# Shaping a nanobody against a histidine triad protein

We begin with a nanobody of 115 residues, modelled against the histidine triad (HIT) protein of Corynebacterium otitidis. All three of its CDR loops meet the target, along with part of its framework.

The target: MSSVFSKIIAGELPGRFVYRTDTVAAFLTIEPVAYGHTLVVPVEEVDKWTDLSPELWAEVSRVARLVGRAVEESFECERAGLLIAGFEVPHAHVHVFPASDMSGYSLAAALSPDETDDAKMDDAAEKLRRALGTDSDGRPA

The starting design: QVQLQESGGGLVQAGGSLRLSCAVSGILVRLYFTYWYRQAPGKQRELVAIILPLGGTMYADSAKGRFTISRDNTKNTVYLQMDNLKPEDTAVYYCNAERGRDDYWGQGTQVTVSS

Predicted structure:
Amino acid sequence: MSSVFSKIIAGELPGRFVYRTDTVAAFLTIEPVAYGHTLVVPVEEVDKWTDLSPELWAEVSRVARLVGRAVEESFECERAGLLIAGFEVPHAHVHVFPASDMSGYSLAAALSPDETDDAKMDDAAEKLRRALGTDSDGRPA
Amino acid sequence: QVQLQESGGGLVQAGGSLRLSCAVSGILVRLYFTYWYRQAPGKQRELVAIILPLGGTMYADSAKGRFTISRDNTKNTVYLQMDNLKPEDTAVYYCNAERGRDDYWGQGTQVTVSS
């Protein structure tokens, strides 16, 4: 049974991709703590980040760092936050988001659907793609 | 003991509407990723829509603009509002709740759309 992230990567569900390669995908979460909140996800479905091969973990980490720099360039924040939890979806994923203090680290405080705006989500994705140098599907040039 | 019970299916003319319900007991549905799937005769089961624990929703292309997934946490129930129905929407519709290793399925409800 494939995870929700695998379904997004496969195109069964929509995603706002900002960076993707054959092995790693980065796309906006639809439950952001702040606009620009991105998930960096290995294409291979591995439950715990500690079970990733060293090579795949290195690639996930590399992309997470690129996304973090793009977040700091594109959004007003003190720094990019980085968090791994993994209790709800058994597919390793790294949260990268704009943060200005520790309150930005609360995934439970994510914006609800009524609090998020599709136009602002589209704009956030475009800002990140521009900073990352990727096309509308998140592919590098 | 976890149970998912779909209801609201039936026969409807093309262009009509139906609202499917998935009543859930044994878990708090708001903590789960909840899906609607459908399966037409001779076809593979396909994803229709998902609602996330915080209420975010996503739709397969075939459902976008016509179907709306929603949840009532007080009734522990997930809904699929289906509008502008077409004969190709004819299928058995299933609800599914996932979280971590939990994976629960209903038995399905038949939707038949006549031309």

Numbering runs sequentially along each chain and follows no antibody scheme. Every structure and binding effect here comes from computation rather than measurement.

In CDR2, Ile50, Leu52 and Met58 cover a hydrophobic patch formed by the target's Val4, Ile8, Leu13 and Ile30, while the backbone of residues 54 to 56 hydrogen-bonds to target Glu31. Tyr35 in CDR1 and Leu47 in the framework lie against target Lys7. Phe33 in CDR1 joins Arg99 and Gly100 in CDR3 around target Glu88.

We compare each mutant with the working design, meaning the best sequence so far. Substitutions are always in the nanobody.

## Around the target's glutamates and Lys7

Our first mutant is R99L, in CDR3, where Arg99 forms a salt bridge with target Glu88. It is predicted to bind more weakly. Leucine still rests against the glutamate but cannot pair with its charge, which probably accounts for the loss. We keep arginine.

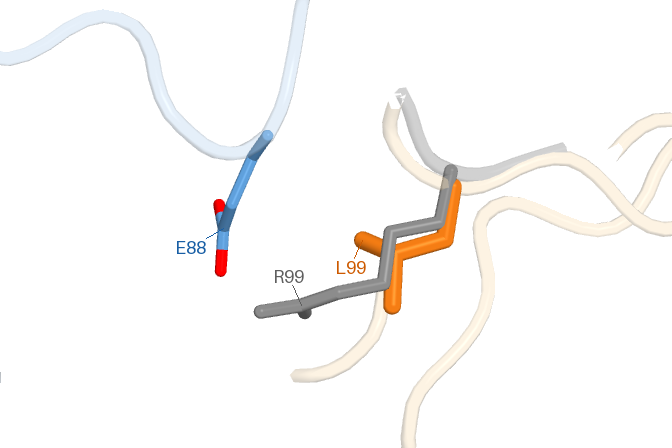
R99L beside target Glu88, with the old side chain in gray, the new one in orange and target residues in blue. Throughout, dashed lines are the polar contacts of just the one model drawn; the discussion ignores those that don't recur across predictions.

Next comes Y35S+L52Y. Tyr35 in CDR1 lies against target Lys7, and Leu52 in CDR2 against target Ile30 and Glu31. Predicted binding is weaker. Tyr52 keeps the leucine's partners and also reaches target Val4, but Ser35 has no lasting contact. Uncovering the lysine may cost more than the new ring gains, though we cannot separate the two substitutions. Neither is kept.

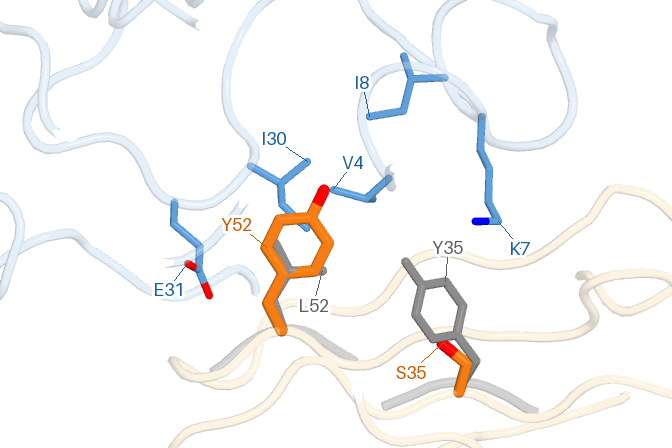
Y35S+L52Y with target Val4, Lys7, Ile8, Ile30 and Glu31.

G56A adds a methyl group in CDR2, where the backbone of Gly56 hydrogen-bonds to target Glu31. The substitution is predicted to strengthen binding. Ala56 nestles against target Ile30 and Glu31, although the backbone bonds from positions 55 and 56 disappear. A little nonpolar packing seems to be worth more here than those bonds. G56A enters the working design.

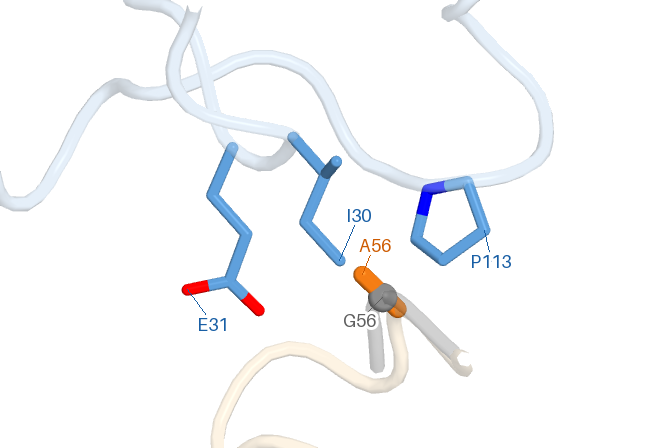
G56A with target Ile30, Glu31 and Pro113.

Now take Y35F, which removes only the hydroxyl from the CDR1 tyrosine beside target Lys7. This mutant is predicted to bind more weakly. Phe35 holds no steady contact, and the nanobody's Ile50 comes away from target Val4. Perhaps the hydroxyl helps seat the ring beside the charged lysine, although no hydrogen bond from it is seen. Tyrosine stays.

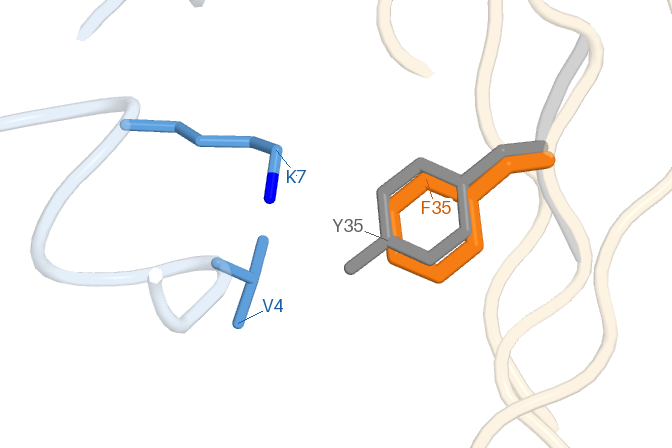
Y35F with target Val4 and Lys7.

F33Y+L54K changes two loops. Phe33 in CDR1 touches target Val4, Glu88 and Val89, while Leu54 in CDR2 lies against target Glu31 and bonds to it through the backbone. Predicted binding is stronger. Those contacts survive, and Tyr33 adds a hydrogen bond to target Glu88. Lys54 reaches target Ala110 and hydrogen-bonds to the backbone of target Ala108. Adding donors without sacrificing packing is the likely benefit, though either substitution could be responsible. Both join the working design.

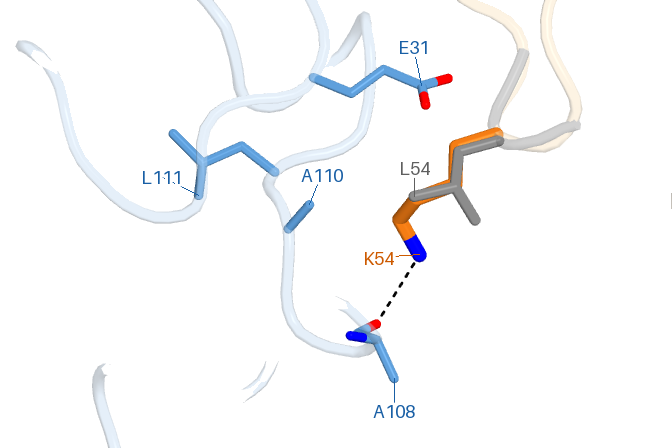
L54K with target Glu31, Ala108, Ala110 and Leu111.

Y33L+P53R replaces that tyrosine, with its packing and its bond to target Glu88, along with Pro53 in CDR2, which only grazes target Glu31 and Glu88. The pair is predicted to weaken binding, and we drop it. Leu33 scarcely reaches the ring's former partners. Arg53 forms a salt bridge with target Glu88, but the nanobody's Arg99 loses its own, and Tyr35 leaves target Lys7. Lys54 and Ala56 gain hydrogen bonds to target Ala110 and Glu31, respectively. We seem to have swapped one salt bridge for another while giving up aromatic packing.

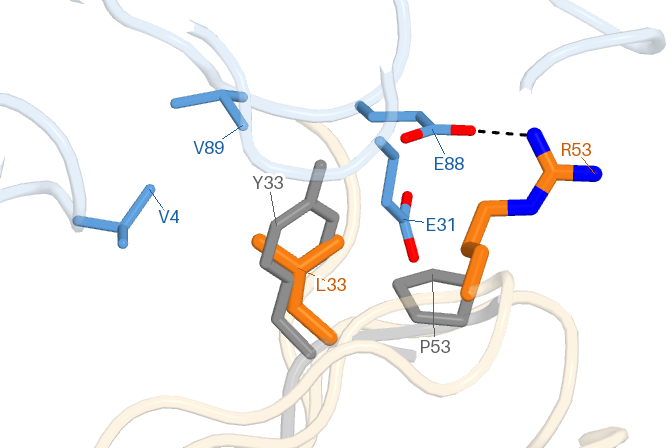
Y33L+P53R with target Val4, Glu31, Glu88 and Val89.

## The hydrophobic patch and CDR3

Met58 in CDR2 sits on target Ile8, Leu13 and Ile30, and M58L gives it a branched side chain. Predicted binding is essentially unchanged. Leucine covers the same residues and target Pro14 as well, suggesting that this patch accepts either hydrophobic shape. The working design retains methionine.

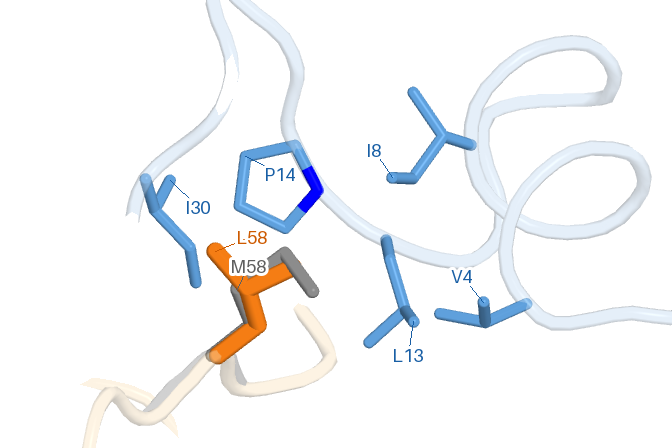
M58L with target Val4, Ile8, Leu13, Pro14 and Ile30.

R99D reverses the charge of the CDR3 arginine that lies along target Glu88 and forms a salt bridge with it. The mutant is predicted to bind much more weakly. Asp99 hardly meets the glutamate, and the framework's Tyr37 loses its packing against target Met1 and Lys7. The nanobody's Lys54 trades its backbone bond to target Glu31 for a bond to the backbone of target Leu107. Repulsion between like charges would explain why aspartate costs more than neutral leucine does. Arg99 stays.

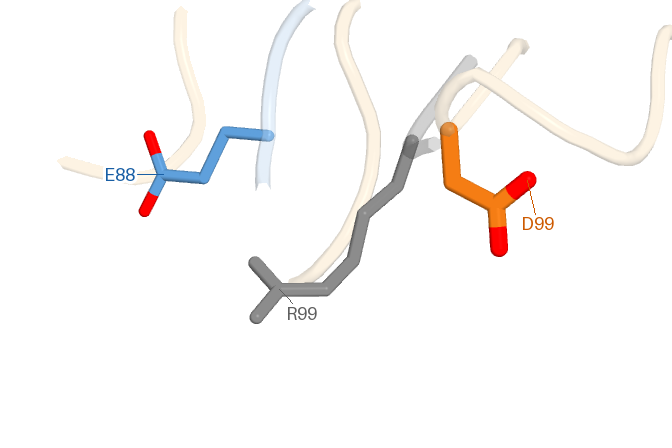
R99D beside target Glu88.

In L52N+A56L, both CDR2 positions start out against target Ile30 and Glu31. One becomes polar and the other larger. Predicted binding is far weaker. The mutant cannot be placed reliably on the target, so we have no new contacts to read. Lost hydrophobic surface at 52 and crowding at 56 are both plausible, and we keep neither substitution.

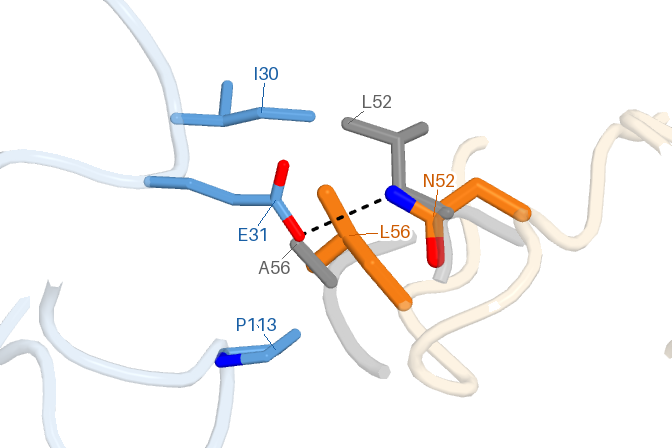
L52N+A56L with target Ile30, Glu31 and Pro113.

Consider Y59I+G100F. Tyr59 in CDR2 brushes target Leu13 and Pro14, while Gly100 in CDR3 bonds to target Glu88, backbone to backbone. Together these substitutions are predicted to weaken binding greatly, and both are set aside. Ile59 just skims target Pro14. Phe100 finds target Pro90, but the backbone bond is gone, as are Arg99's salt bridge and Tyr37's packing and hydrogen bond with target Lys7. A side chain at 100 may disturb how CDR3 sits, although position 59 could contribute.

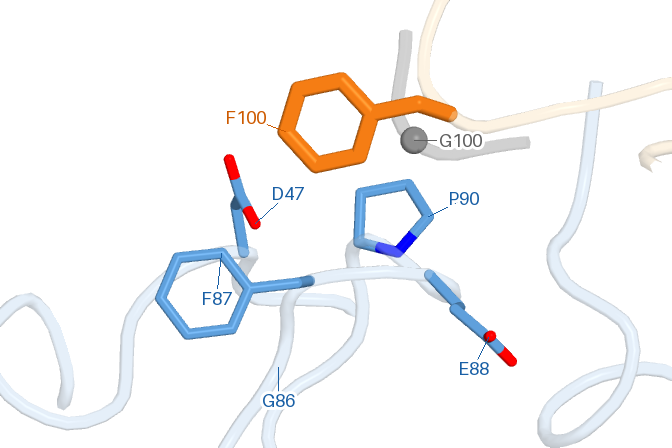
G100F with target Asp47, Gly86, Phe87, Glu88 and Pro90.

L52G removes the CDR2 side chain that covers target Ile30 and Glu31. This mutant is predicted to bind far more weakly. Gly52 makes only glancing contact with the glutamate, and the effects spread to CDR1: Tyr33 loses target Val4 and its bond to target Glu88, and Tyr35 loses target Lys7. Gly100 does gain a backbone bond to target Phe87. The leucine appears to help position the whole binding face, and we keep it.

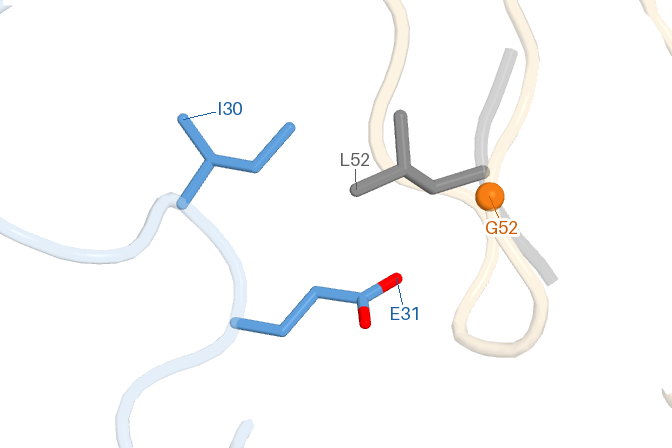
L52G with target Ile30 and Glu31.

## The rim of the interface

E98Q neutralizes a CDR3 glutamate that lightly touches target Met1. Predicted binding stays about the same. Gln98 is just as marginal a contact, so this charge probably matters little to the interface. We continue with Glu98.

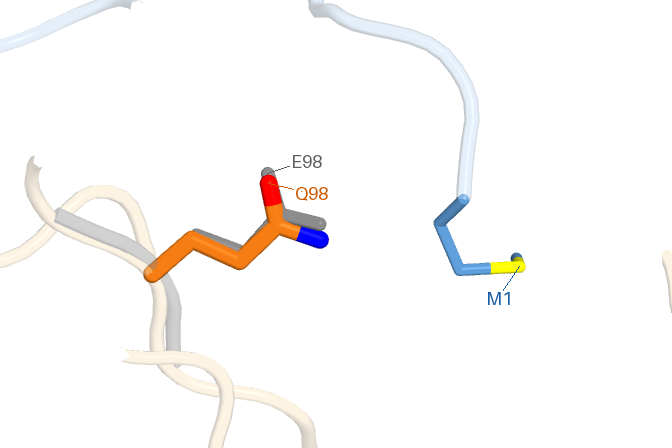
E98Q beside target Met1.

R30S+T57A shortens two side chains. Arg30 in CDR1 has no persistent contact with the target, and Thr57 in CDR2 only grazes target Ile30. The mutant is predicted to bind more tightly. Ser30 is likewise out of steady contact and Ala57 still grazes the isoleucine, so the contacts do not explain the gain, and we cannot assign it to either substitution. Both go into the working design.

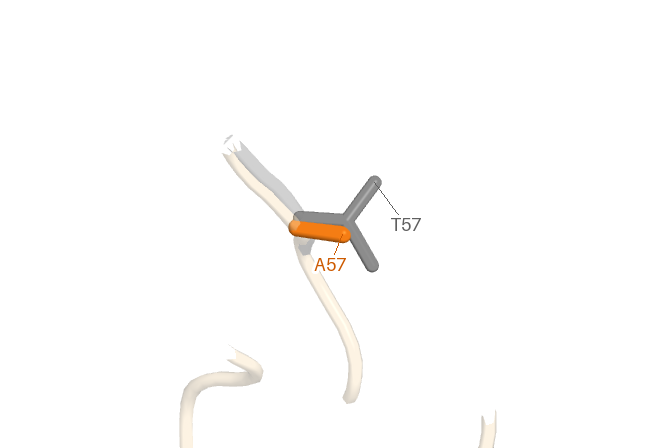
T57A, with no target residue near enough to be drawn.

With G55L, we add a side chain to a CDR2 glycine that is just within reach of target Glu31 and Pro113. Predicted binding is weaker. Leu55 settles against the proline, but its neighbor Lys54 stops packing against the glutamate. The turn may need glycine's flexibility or small size, and Gly55 remains.

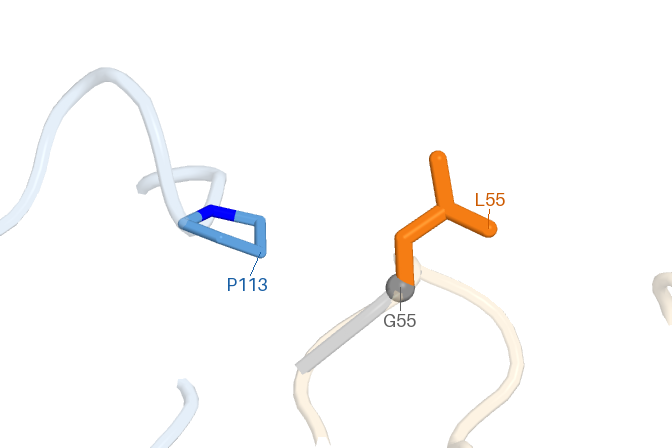
G55L beside target Pro113.

## The faces meeting target Lys7, Ile30 and Glu88

Y35R puts arginine in place of the CDR1 ring that rests on target Lys7. It is predicted to weaken binding sharply. No dependable arrangement of the complex emerges, so the reason is conjecture: we lose the tyrosine's packing and bring a positive charge toward a lysine. The working design keeps Tyr35.

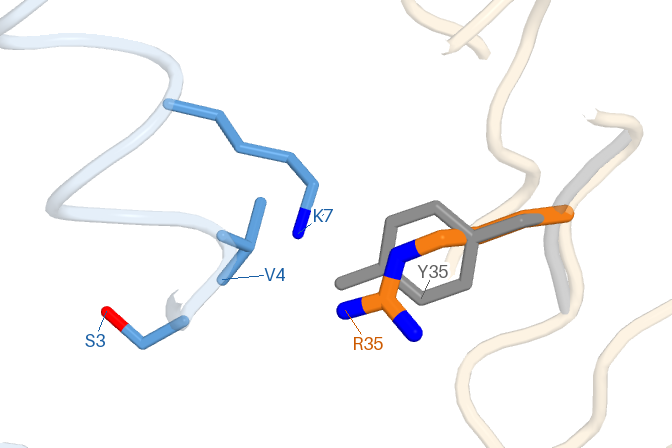
Y35R, laid onto the earlier design's pose, with target Ser3, Val4 and Lys7.

A56K lengthens and charges the CDR2 side chain that sits against target Ile30 and Glu31. The mutant is predicted to bind much more weakly. Lys56 touches target Ile30 and Pro113 but forms no salt bridge with Glu31, and the nanobody's Lys54 loses its packing on target Ala108. The site probably has room for a methyl group and little more, even with an opposite charge nearby. Alanine stays.

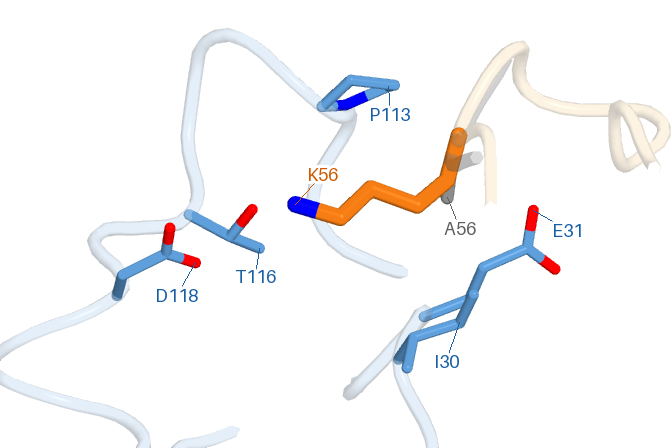
A56K with target Ile30, Glu31, Pro113, Thr116 and Asp118.

Y35N+G100D replaces the CDR1 tyrosine on target Lys7 and the CDR3 glycine that bonds to the backbone of target Glu88. Predicted binding is far weaker. Neither new residue keeps a stable contact. Tyr33's hydrogen bond and Arg99's salt bridge to that glutamate both vanish, and Tyr37 no longer lies against the lysine. Asparagine may be too short, and aspartate may distort the loop or repel the glutamate, but their shares are unknown. Neither is carried forward.

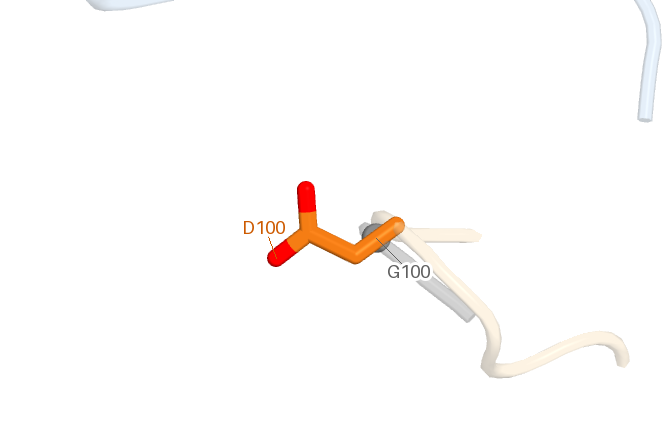
G100D, with the old binder laid onto the new pose and no target residue near enough to be drawn.

## What this surface asks of a binder

The best design overall is R30S+F33Y+L54K+G56A+T57A. It is predicted to bind much more tightly than the starting nanobody, and its interface is modelled with confidence.

Its sequence: QVQLQESGGGLVQAGGSLRLSCAVSGILVSLYYTYWYRQAPGKQRELVAIILPKGAAMYADSAKGRFTISRDNTKNTVYLQMDNLKPEDTAVYYCNAERGRDDYWGQGTQVTVSS

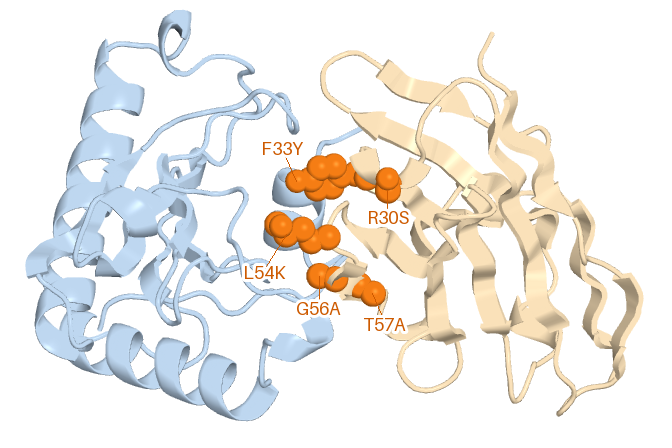
The whole final complex, with the target in pale blue, the binder in pale orange and side chains that differ from the start as orange spheres.

The predictions favor a binder that surrounds target Glu88, with tyrosine at 33 to pack and hydrogen-bond, arginine at 99 for the salt bridge, and glycine at 100 for the backbone bond. Against target Lys7 they favor tyrosine at 35, where even phenylalanine falls short, supported by the framework's Tyr37 and Leu47.

Over the hydrophobic patch, they favor aliphatic side chains: Ile50, Leu52, and methionine or leucine at 58. Beside target Ile30 and Glu31, the preferred turn is compact, with glycine at 55 and alanine at 56, while Lys54 reaches toward the backbone of target Ala108. The evidence for Tyr33 and Lys54 comes as a pair, as does the unexplained gain from Ser30 and Ala57.

They disfavor acidic side chains facing target Glu88, replacing Tyr35, emptying position 52, and adding bulk at 55 or 56. On this surface, a new contact tends to go with weaker predicted binding when it comes at the cost of established packing or the Arg99 salt bridge.